# Side-chain edits in a minibinder against a DUF1697 protein

A protein surface that mixes helix, strand and loop sets a binder several chemical tasks at once. Nonpolar groups need covering, polar groups that lose water need new partners, and everything must fit without crowding. Here that surface belongs to a bacterial DUF1697 domain-containing protein, and the binder is a 68-residue miniprotein.

Target sequence: MNRYTILLRGVNVGGKNLLPMKELKALLENNGFNNVTTYIQSGNLLLTGHEHPEKKICELIQTHFGFTPETLVLTKDEFKLAISNCPFQKGENKFIHFYFCKDSPKADTTKILALASQTERFELLDKIFYLHAPDGIGRSKLVANIESCLGVRATGRNLNTINKLNEMMDK

Starting design: MHIHRFYTVGEIGNFLLRKHRENGGRSPREIGRMFADDLKRMLPNGNFSDAEAAHIAEQILRRYLAAQ

Predicted complex (target, then binder):
């Protein structure tokens, strides 16, 4: 039995890819997953299972909700490592964002630097692009183009969400 | 010694603007070549050749000159 953090890409955004998280929790509990916890509407899950859960989660979502979101799976240890590797000041959590890449990124540093605002800073470690955006991400040209900059799909979460999932992981 | 490795893009740009002012008569391409090693130290986790770093530095400097 292994404990996992699951991040679903682009669910419940702008009225698209609607995924009621309460229904998803019940679906997963009825299909062999234990200790299923959800957090907010952005598609965050904690669960326990015997095998790597990606394929089964994707099949259940497709069957019951009619779409297949990019599904990122992290073991407890992988999730903890992602947090410990974050290079930025924790006191600015809402302005710090993790962009998790399922595939190894092929970062275009010239493009990143052309699109980033003067206040932004970033670090790519392993498969996670860490962004400090003190002016928020709503109007960030870098964020609007982040996947073309990285050459792969990416699932973004702010550090407030990450820290809450970490607290829930330890319960 | 603790070295800060996480410069904002604006800090990198302002460094290059300062170097351009300090080296009057040099083009952005020349400044990029002159400070390629400095740029490599300021860029996060990049394994850049000298030529790549010089090119990146030139492009950043041209962006910041155009914004003045």
């Amino acid at each position: 039995m292994n404990r996992y953090t699951i991040l679903l890409r682009g669910v419940n955004v702008g009225g698209k890819n609607l995924l009621p998280m309460k229904e998803l929790k019940a679906l997963l509990e009825n299909n062999g997953f234990n200790n299923v916890t959800t957090y907010i509407q952005s598609g965050n899950l904690l669960l326990t299972g015997h095998e790597h859960p990606e394929k089964k989660i994707c099949e259940l979502i497709q069957t019951h909700f009619g779409f297949t979101p990019e599904t990122l799976v992290l073991t407890k240890d992988e999730f903890k490592l992602a947090i410990s590797n974050c290079p930025f000041q924790k006191g600015e959590n809402k302005f710090i964002h993790f962009y998790f890449c399922k595939d190894s990124p092929k970062a275009d540093t010239t493009k990143i630097l052309a699109l980033a605002s003067q206040t932004e800073r970033f670090e790519l470690l392993d498969k996670i692009f860490y962004l400090h955006a003190p002016d928020g991400i709503g109007r960030s040209k870098l964020v609007a183009n982040i996947e073309s900059c990285l050459g792969v799909r990416a699932t973004g979460r702010n550090l407030n969400t990450i820290n809450k999932l970490n607290e829930m992981m330890d319960k | 010694m603790h070295i800060h490795r996480f410069y904002t893009v604006g800090e990198i740009g302002n460094f290059l603007l300062r170097k351009h002012r300090e080296n009057g008569g040099r083009s952005p391409r020349e400044i990029g070549r002159m400070f390629a090693d400095d740029l490599k130290r300021m860029l996060p986790n990049g394994n850049f050749s000298d030529a790549e770093a010089a090119h990146i530095a030139e492009q950043i400097l041209r962006r910041y000159l155009a914004a003045q």

Every structure and every effect on binding described here is computed, not measured. Each variant is made from the current lead, the best design so far, and compared with it. Residues belong to the binder unless marked as the target's. The first lead is the starting design, which has no reliably predicted position on the target.

## Variant 1: P44Q+F48V

Two loop residues change, proline to glutamine and phenylalanine to the smaller valine. Neither has assignable contacts beforehand. The predicted change in binding is a decrease. The variant cannot be placed reliably either, so contacts offer no explanation, and the starting design stays the lead.

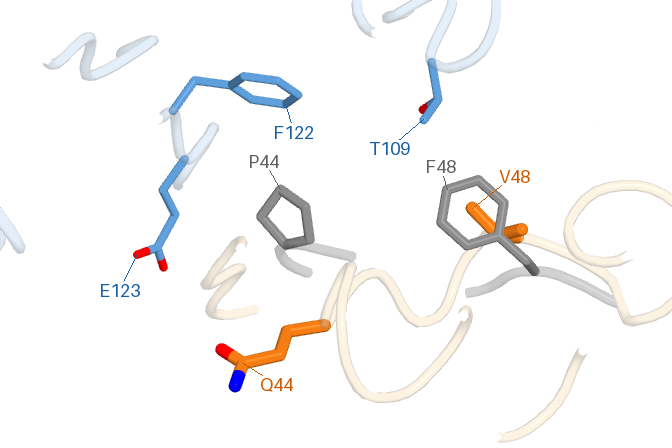
P44Q+F48V is shown with target T109, F122 and E123, with old side chains in gray, new ones in orange and target residues in blue. Only one of the repeated predictions is pictured each time, with dashes for its possible hydrogen bonds; the text follows the consensus of the predictions, so the two can differ.

## Variant 2: V9Y+F48Q

V9 in helix 1 becomes a bulky tyrosine, and loop residue F48 a polar glutamine. Their original partners are unknown. If V9Y+F48Q is engineered into this binder, the target is expected to find it a looser partner. Placement remains uncertain, and both edits are dropped.

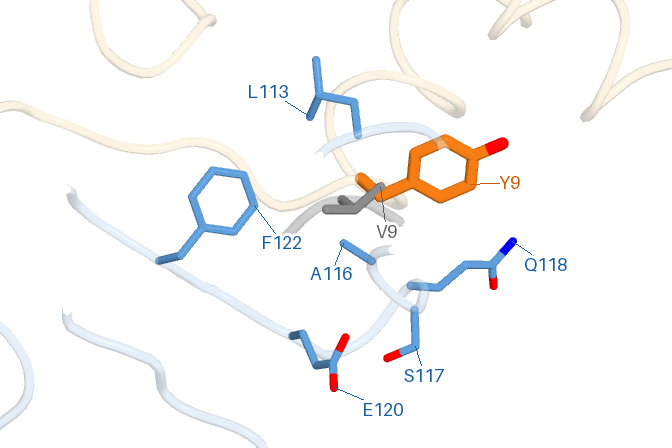
V9Y is shown with target L113, A116, S117, Q118, E120 and F122.

## Variant 3: Y64I

Y64 in helix 3, with no established contacts, trades its aromatic ring for a branched aliphatic chain. Y64I in the binder is computed to weaken binding to the target. No dependable model of the complex shows why, and tyrosine stays.

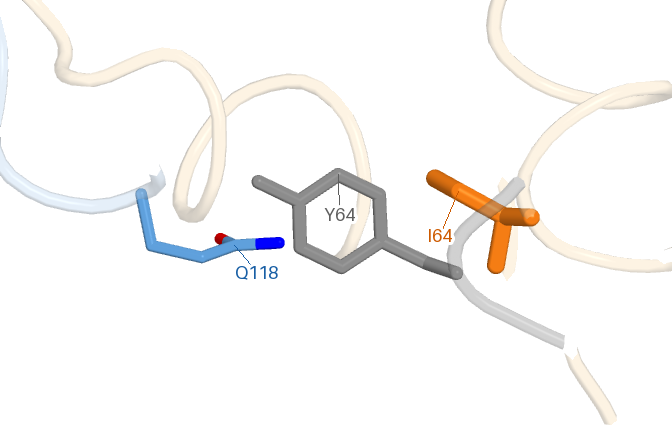
Y64I is shown with target Q118.

## Variant 4: H20Y+N45T

H20 in helix 1 becomes tyrosine and loop residue N45 becomes threonine, both starting without known partners. H20Y+N45T weakens predicted binding. The binder's position is still unresolved, leaving the cause open, and neither edit is kept.

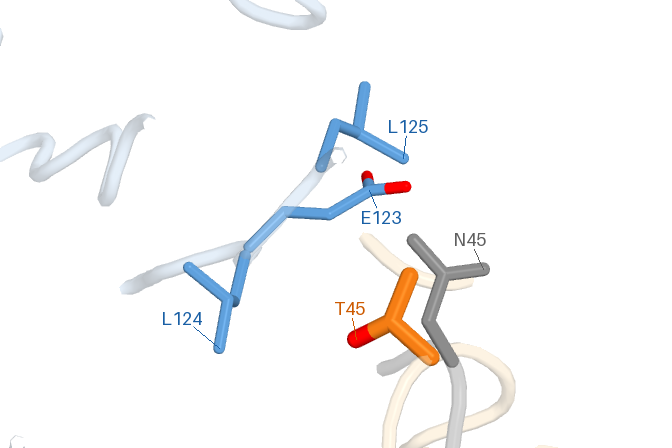
N45T is shown with target E123, L124 and L125.

## Variant 5: F6V+N45S

Two loop residues without known partners shrink, F6 to valine and N45 to serine. For this variant, binding is expected to increase greatly relative to the current lead.

The binder now takes a well-defined position. V6 rests against target P87, F88 and R121, and its backbone hydrogen-bonds to that arginine. S45 lies against target L124. Smaller side chains may let these loops approach the surface, although their separate shares are unknown. The variant becomes the lead.

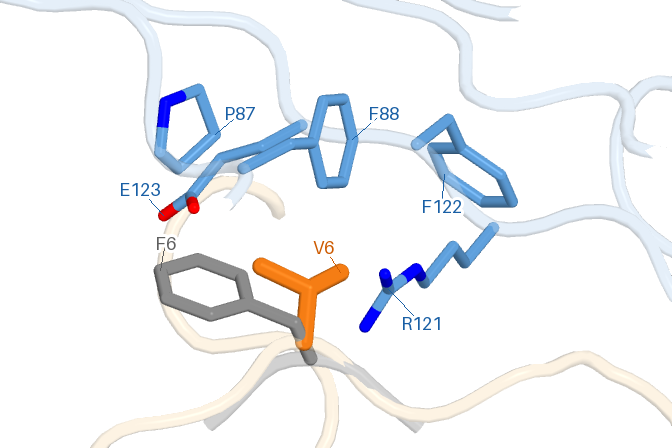
F6V is shown with target P87, F88, R121, F122 and E123.

## Variant 6: V6W

V6, nestled against target P87, F88 and R121, becomes tryptophan. With V6W installed, the design is predicted to prove a far inferior binder.

W6 still meets target P87 and F88 and keeps the backbone hydrogen bond. It exchanges packing against target R121 for packing and a hydrogen bond with target E123. The large ring probably fits less well than valine, a cost that an added hydrogen bond need not repay. V6 stays.

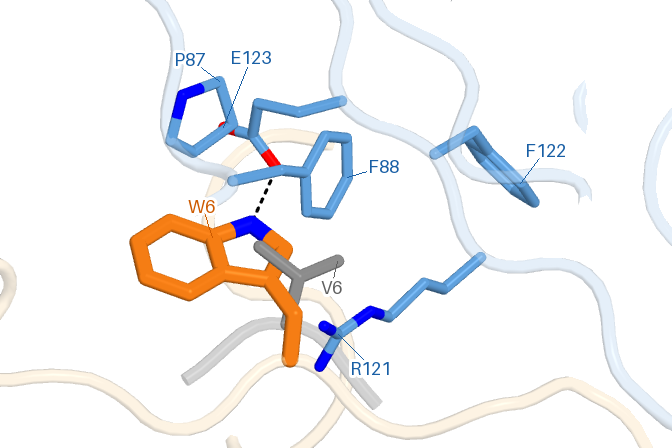
V6W is shown with target P87, F88, R121, F122 and E123.

## Variant 7: L43W+Y64K

Loop residue L43, which contacts target L113 and F122, becomes tryptophan. Y64, which leans on target Q118, becomes lysine. The computed effect on binding is a decrease.

W43 keeps the same partners, K64 hydrogen-bonds to target Q118, and I56 gains contact with target L113. Crowding at position 43 or loss of the ring at 64 could account for the result. The lead is unchanged.

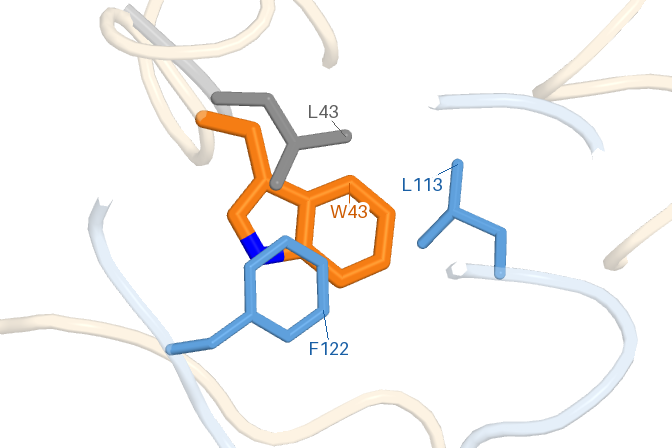
L43W is shown with target L113 and F122.

## Variant 8: T8S+I31V+F35S

Loop residue T8 hydrogen-bonds to the backbone of target Q118 and lies against target T119, E120 and R121. I31 and F35 in helix 2 make no lasting target contact. If all three are trimmed by T8S+I31V+F35S, the target is expected to find the binder a far looser partner.

The binder loses its defined position. Serine lacks threonine's methyl group, while the helix 2 edits may undermine the binder's own fold. These causes cannot be separated, and none of the edits is kept.

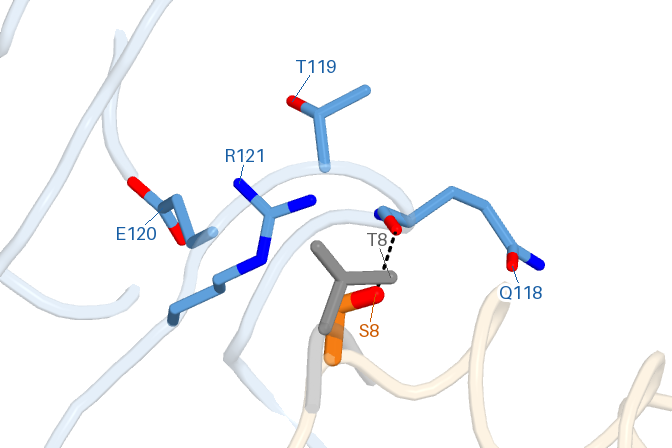
T8S is shown with target Q118, T119, E120 and R121.

## Variant 9: Y7D+Y64Q

Loop residue Y7, which only grazes target R121, becomes aspartate, and Y64, against target Q118, becomes glutamine. Y7D+Y64Q in the binder is modelled to weaken binding sharply.

No reliable placement survives, so an acid near a target arginine is no guarantee of a useful salt bridge. One or both rings may help hold the binder's shape or orientation. Both tyrosines stay.

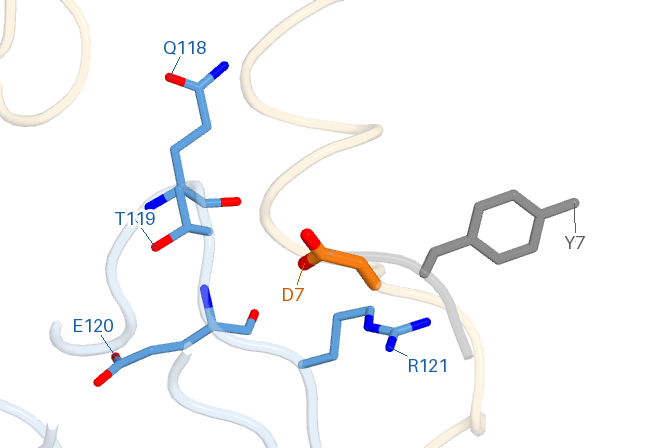
Y7D is shown with target Q118, T119, E120 and R121.

## Variant 10: I60L

I60 in helix 3, just brushing target L113, becomes its isomer leucine. I60L greatly strengthens predicted binding to the target.

L60 now packs against target L113, although L43 loses contact with that residue and T8 with target E120. Moving the branch one carbon outward probably improves the fit, and leucine also generally suits a helix better. As the only edit, I60L earns the credit and enters the lead.

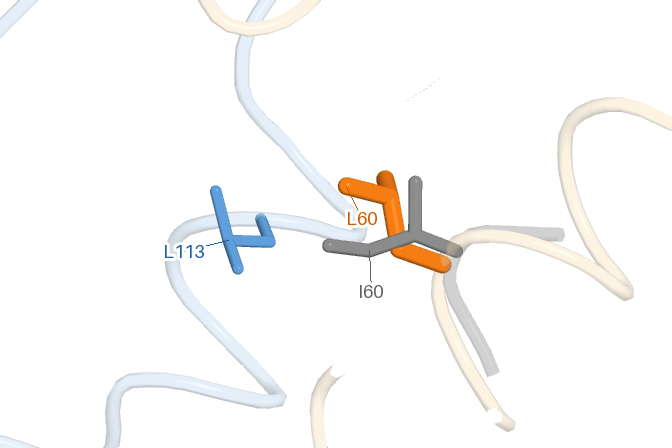
I60L is shown with target L113.

## Variant 11: F48L

F48, which sits against target T109, becomes leucine. Once this edit is made, binding is expected to decrease relative to the current lead.

L48 still touches target T109. S45 gains contact with target L124 and I56 with target T110, but L60 parts from target L113. The smaller residue may shift how this lead sits, at the expense of that leucine pairing. The lead is unchanged.

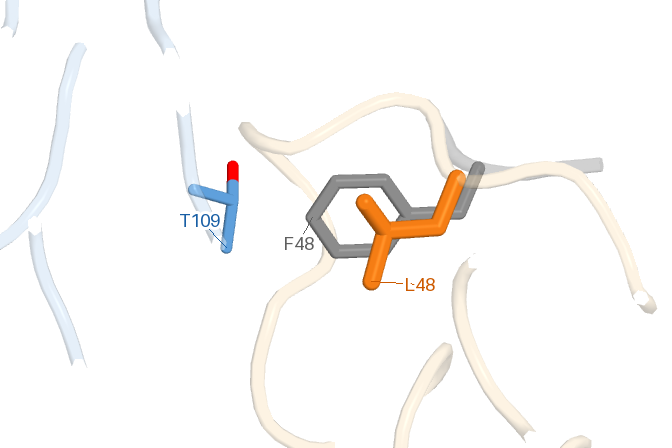
F48L is shown with target T109.

## Variant 12: I3S+H55R

Loop residue I3, which contacts target Q89, becomes serine. H55 in helix 3, hardly reaching target T110, becomes arginine. With both installed, the design is predicted to be an inferior binder.

R55 hydrogen-bonds to target T110 and L43 regains target L113, while S3 has no stable partner. Lost packing at position 3, or the cost of ordering a flexible arginine, may outweigh the gains. The variant is set aside.

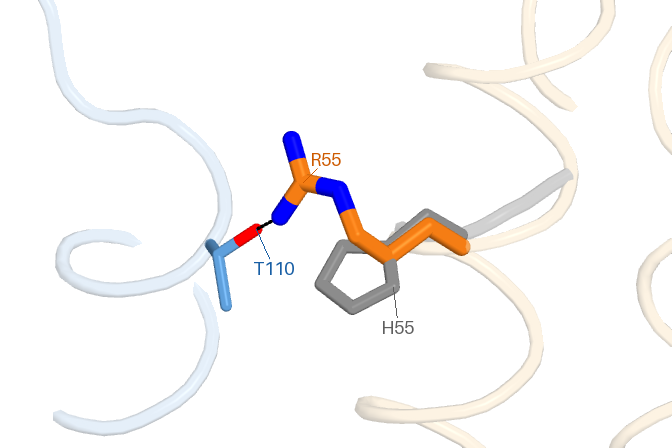
H55R is shown with target T110.

## Variant 13: M1T+H55L

M1 at the amino terminus skims target S84, and H55 skims target T110. They become threonine and leucine. The predicted change in binding is a large decrease.

T1 still skims target S84, L55 has no persistent contact, and S45 picks up target L124. Such small shifts do not explain so large a loss. Neither edit is kept.

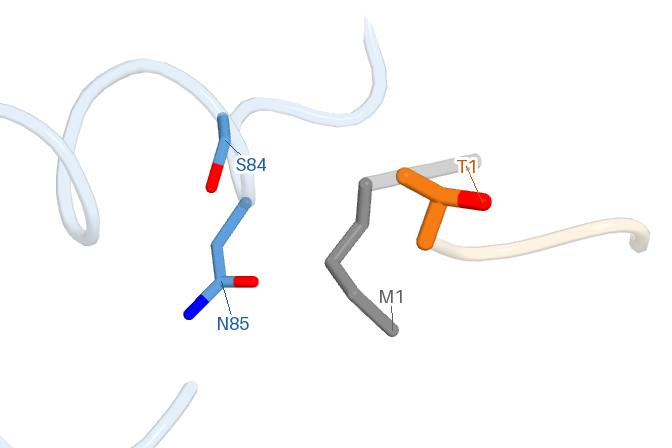
M1T is shown with target S84 and N85.

## Variant 14: I3S+F48L+I56A

Three side chains get smaller: I3, which touches target Q89, and F48 and helix 3 residue I56, which both touch target T109. If I3S+F48L+I56A is built into the binder, the target is expected to find it a tighter partner.

S3 has no stable contact, L48 keeps target T109, and A56 lightly touches target T109, T110 and L113. Elsewhere, L43 gains target L113, S45 target L124, and H55 target T110. Less bulk at position 56 may let its neighbors settle closer, though I56A is not tested alone. All three edits enter the lead, including two from variants that fared worse, which suggests that an edit's value depends on its surroundings.

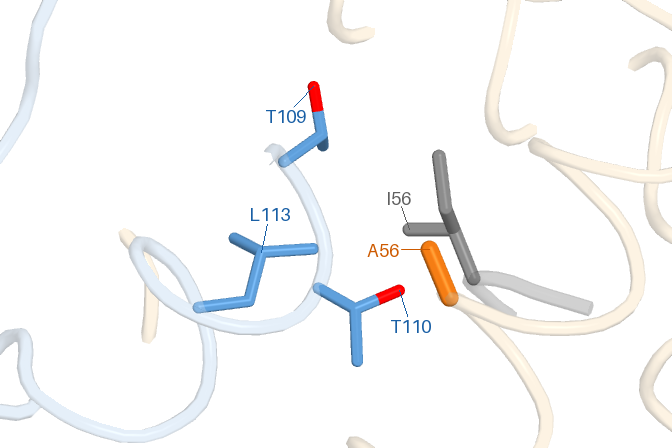
I56A is shown with target T109, T110 and L113.

## Variant 15: G10Y

G10 in helix 1, whose backbone hydrogen-bonds to that of target Q118, becomes tyrosine. G10Y in the binder is computed to weaken binding severely.

Y10 keeps the bond and adds packing against target Q118. However, T8 loses its hydrogen bond to that residue, and V9 loses target A116 and F122. Glycine probably allows a close approach that the ring obstructs, so one new contact costs several established ones. G10 stays.

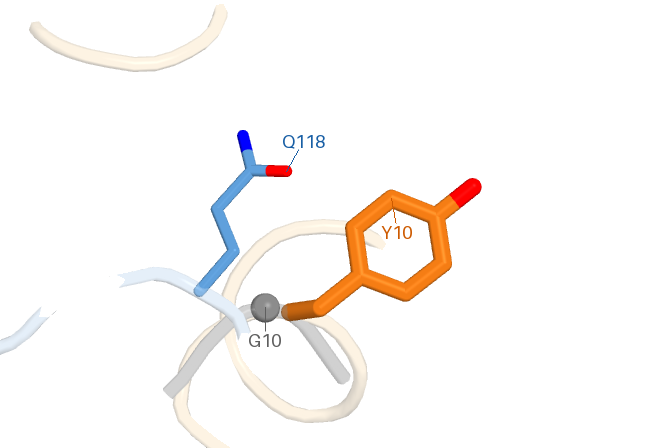
G10Y is shown with target Q118.

## Variant 16: A56S+Q59K

A56, in light contact with target T109, T110 and L113, gains a hydroxyl. Q59, a helical turn away and against target T110, becomes lysine. A56S+Q59K leaves predicted binding about unchanged.

S56 hydrogen-bonds to both the backbone and side chain of target T110, and K59 keeps the packing there, but S45 loses target L124. Gains and losses may cancel, particularly as new hydrogen bonds replace bonds to water. The current lead stands.

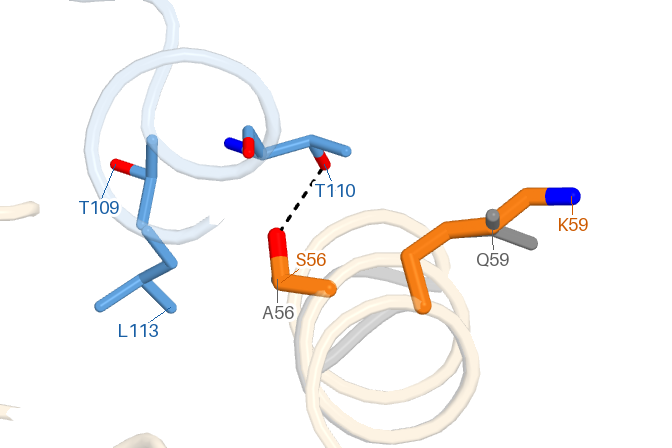
A56S+Q59K is shown with target T109, T110 and L113.

## Variant 17: G46M+A56S

Loop residue G46, with no regular target partner, becomes methionine, while A56, grazing target T109, T110 and L113, becomes serine. For this variant, binding is expected to increase relative to the current lead.

M46 reaches target F122 and L124, S56 again hydrogen-bonds to target T110, and V6 adds contact with target E123. A flexible nonpolar chain covering two hydrophobic residues is a plausible source of the gain, although the edits are not separated here. Both are carried forward.

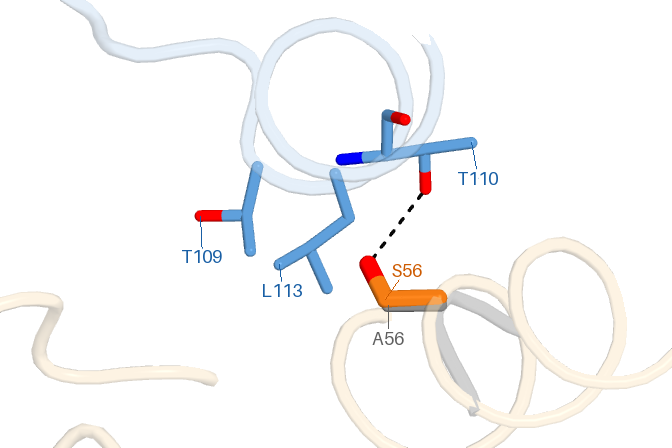
A56S is shown with target T109, T110 and L113.

## Variant 18: M42L+S56A

M42 in helix 2, without lasting target contact, becomes leucine, and S56, hydrogen-bonded to target T110, returns to alanine. With M42L+S56A installed, the design is predicted to be a roughly equivalent binder.

L42 likewise finds no partner, and A56 only brushes target T109, T110 and L113. Unless M42L masks a loss, the serine's hydrogen bonds add little, which points indirectly to M46 in the preceding gain. The lead keeps M42 and S56.

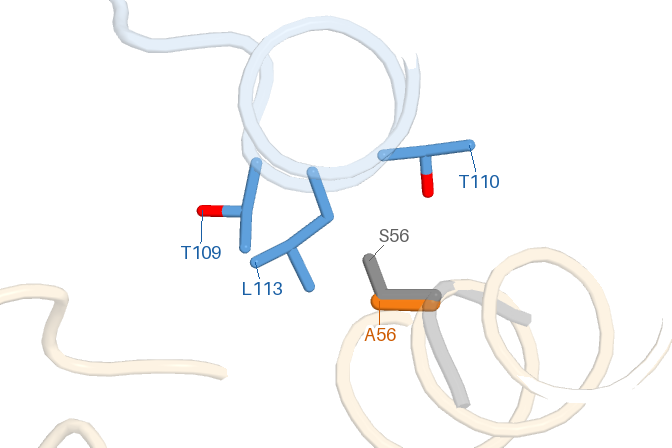
S56A is shown with target T109, T110 and L113.

## Variant 19: S45R

S45, which lies against target E123 and L124 and hydrogen-bonds to the latter's backbone, becomes arginine. The computed change in binding is essentially none.

R45 contacts target E123 and L125 and forms a salt bridge with the glutamate, giving up the interactions with target L124. The charge pair appears to repay only what is lost, and S45 stays.

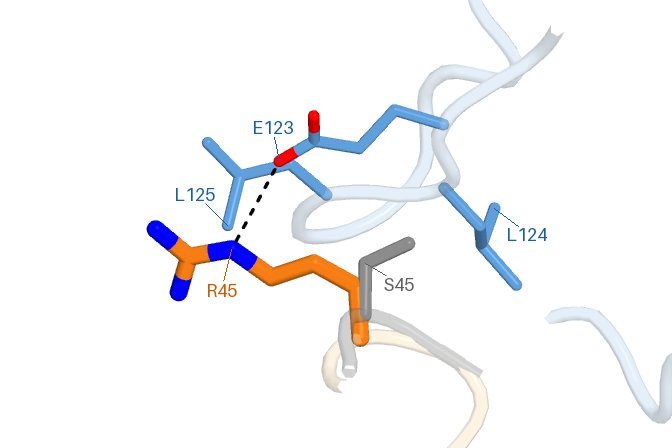
S45R is shown with target E123, L124 and L125.

## The final design

The best design overall is variant 17, which differs from the start by I3S+F6V+N45S+G46M+F48L+I56S+I60L. Its predicted binding is far better than that of the starting design, and its interface is modelled with confidence.

Final sequence: MHSHRVYTVGEIGNFLLRKHRENGGRSPREIGRMFADDLKRMLPSMNLSDAEAAHSAEQLLRRYLAAQ

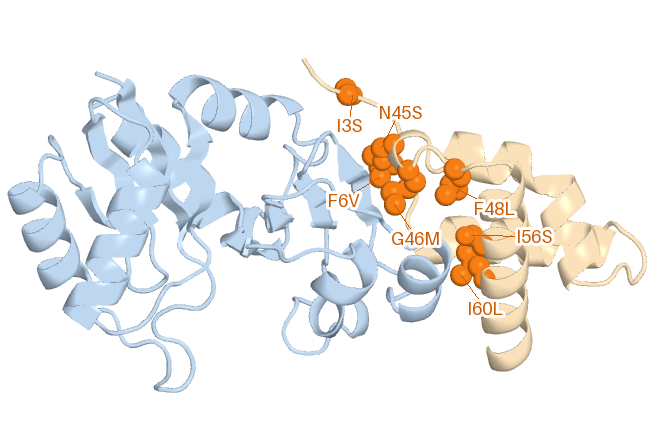
The whole final complex is shown with the target in pale blue, the binder in pale orange and side chains that differ from the start as orange spheres.

## What this target wants from a binder

The predictions favor nonpolar side chains of moderate size over target L113, F122 and L124, supplied by V9, L43, M46 and L60. Shape matters as well as hydrophobicity, since leucine does far better than isoleucine at position 60.

Near the binder's amino terminus, they favor compact residues. V6 fits against target F88, R121 and E123, while T8 and the backbones of V9 and G10 hydrogen-bond to the target backbone at Q118 and E120. H2 and H4 add contacts with target P87 and E123, respectively.

Along the target helix, L48 meets target T109, and H55, S56 and Q59 surround target T110. R63, never varied, hydrogen-bonds to the backbone of target L113 and A116. Position 56 appears to suit a small residue, either alanine or serine, and position 45, beside the target strand, accepts serine or arginine.

The predictions argue against large aromatic rings at positions 6 and 10. Combined edits also advise caution in replacing Y7, T8, H55 or Y64, enlarging L43, or shrinking I31 and F35. Throughout, an added hydrogen bond or salt bridge is no assurance of better predicted binding, and the models favor side chains that fit without displacing their neighbors.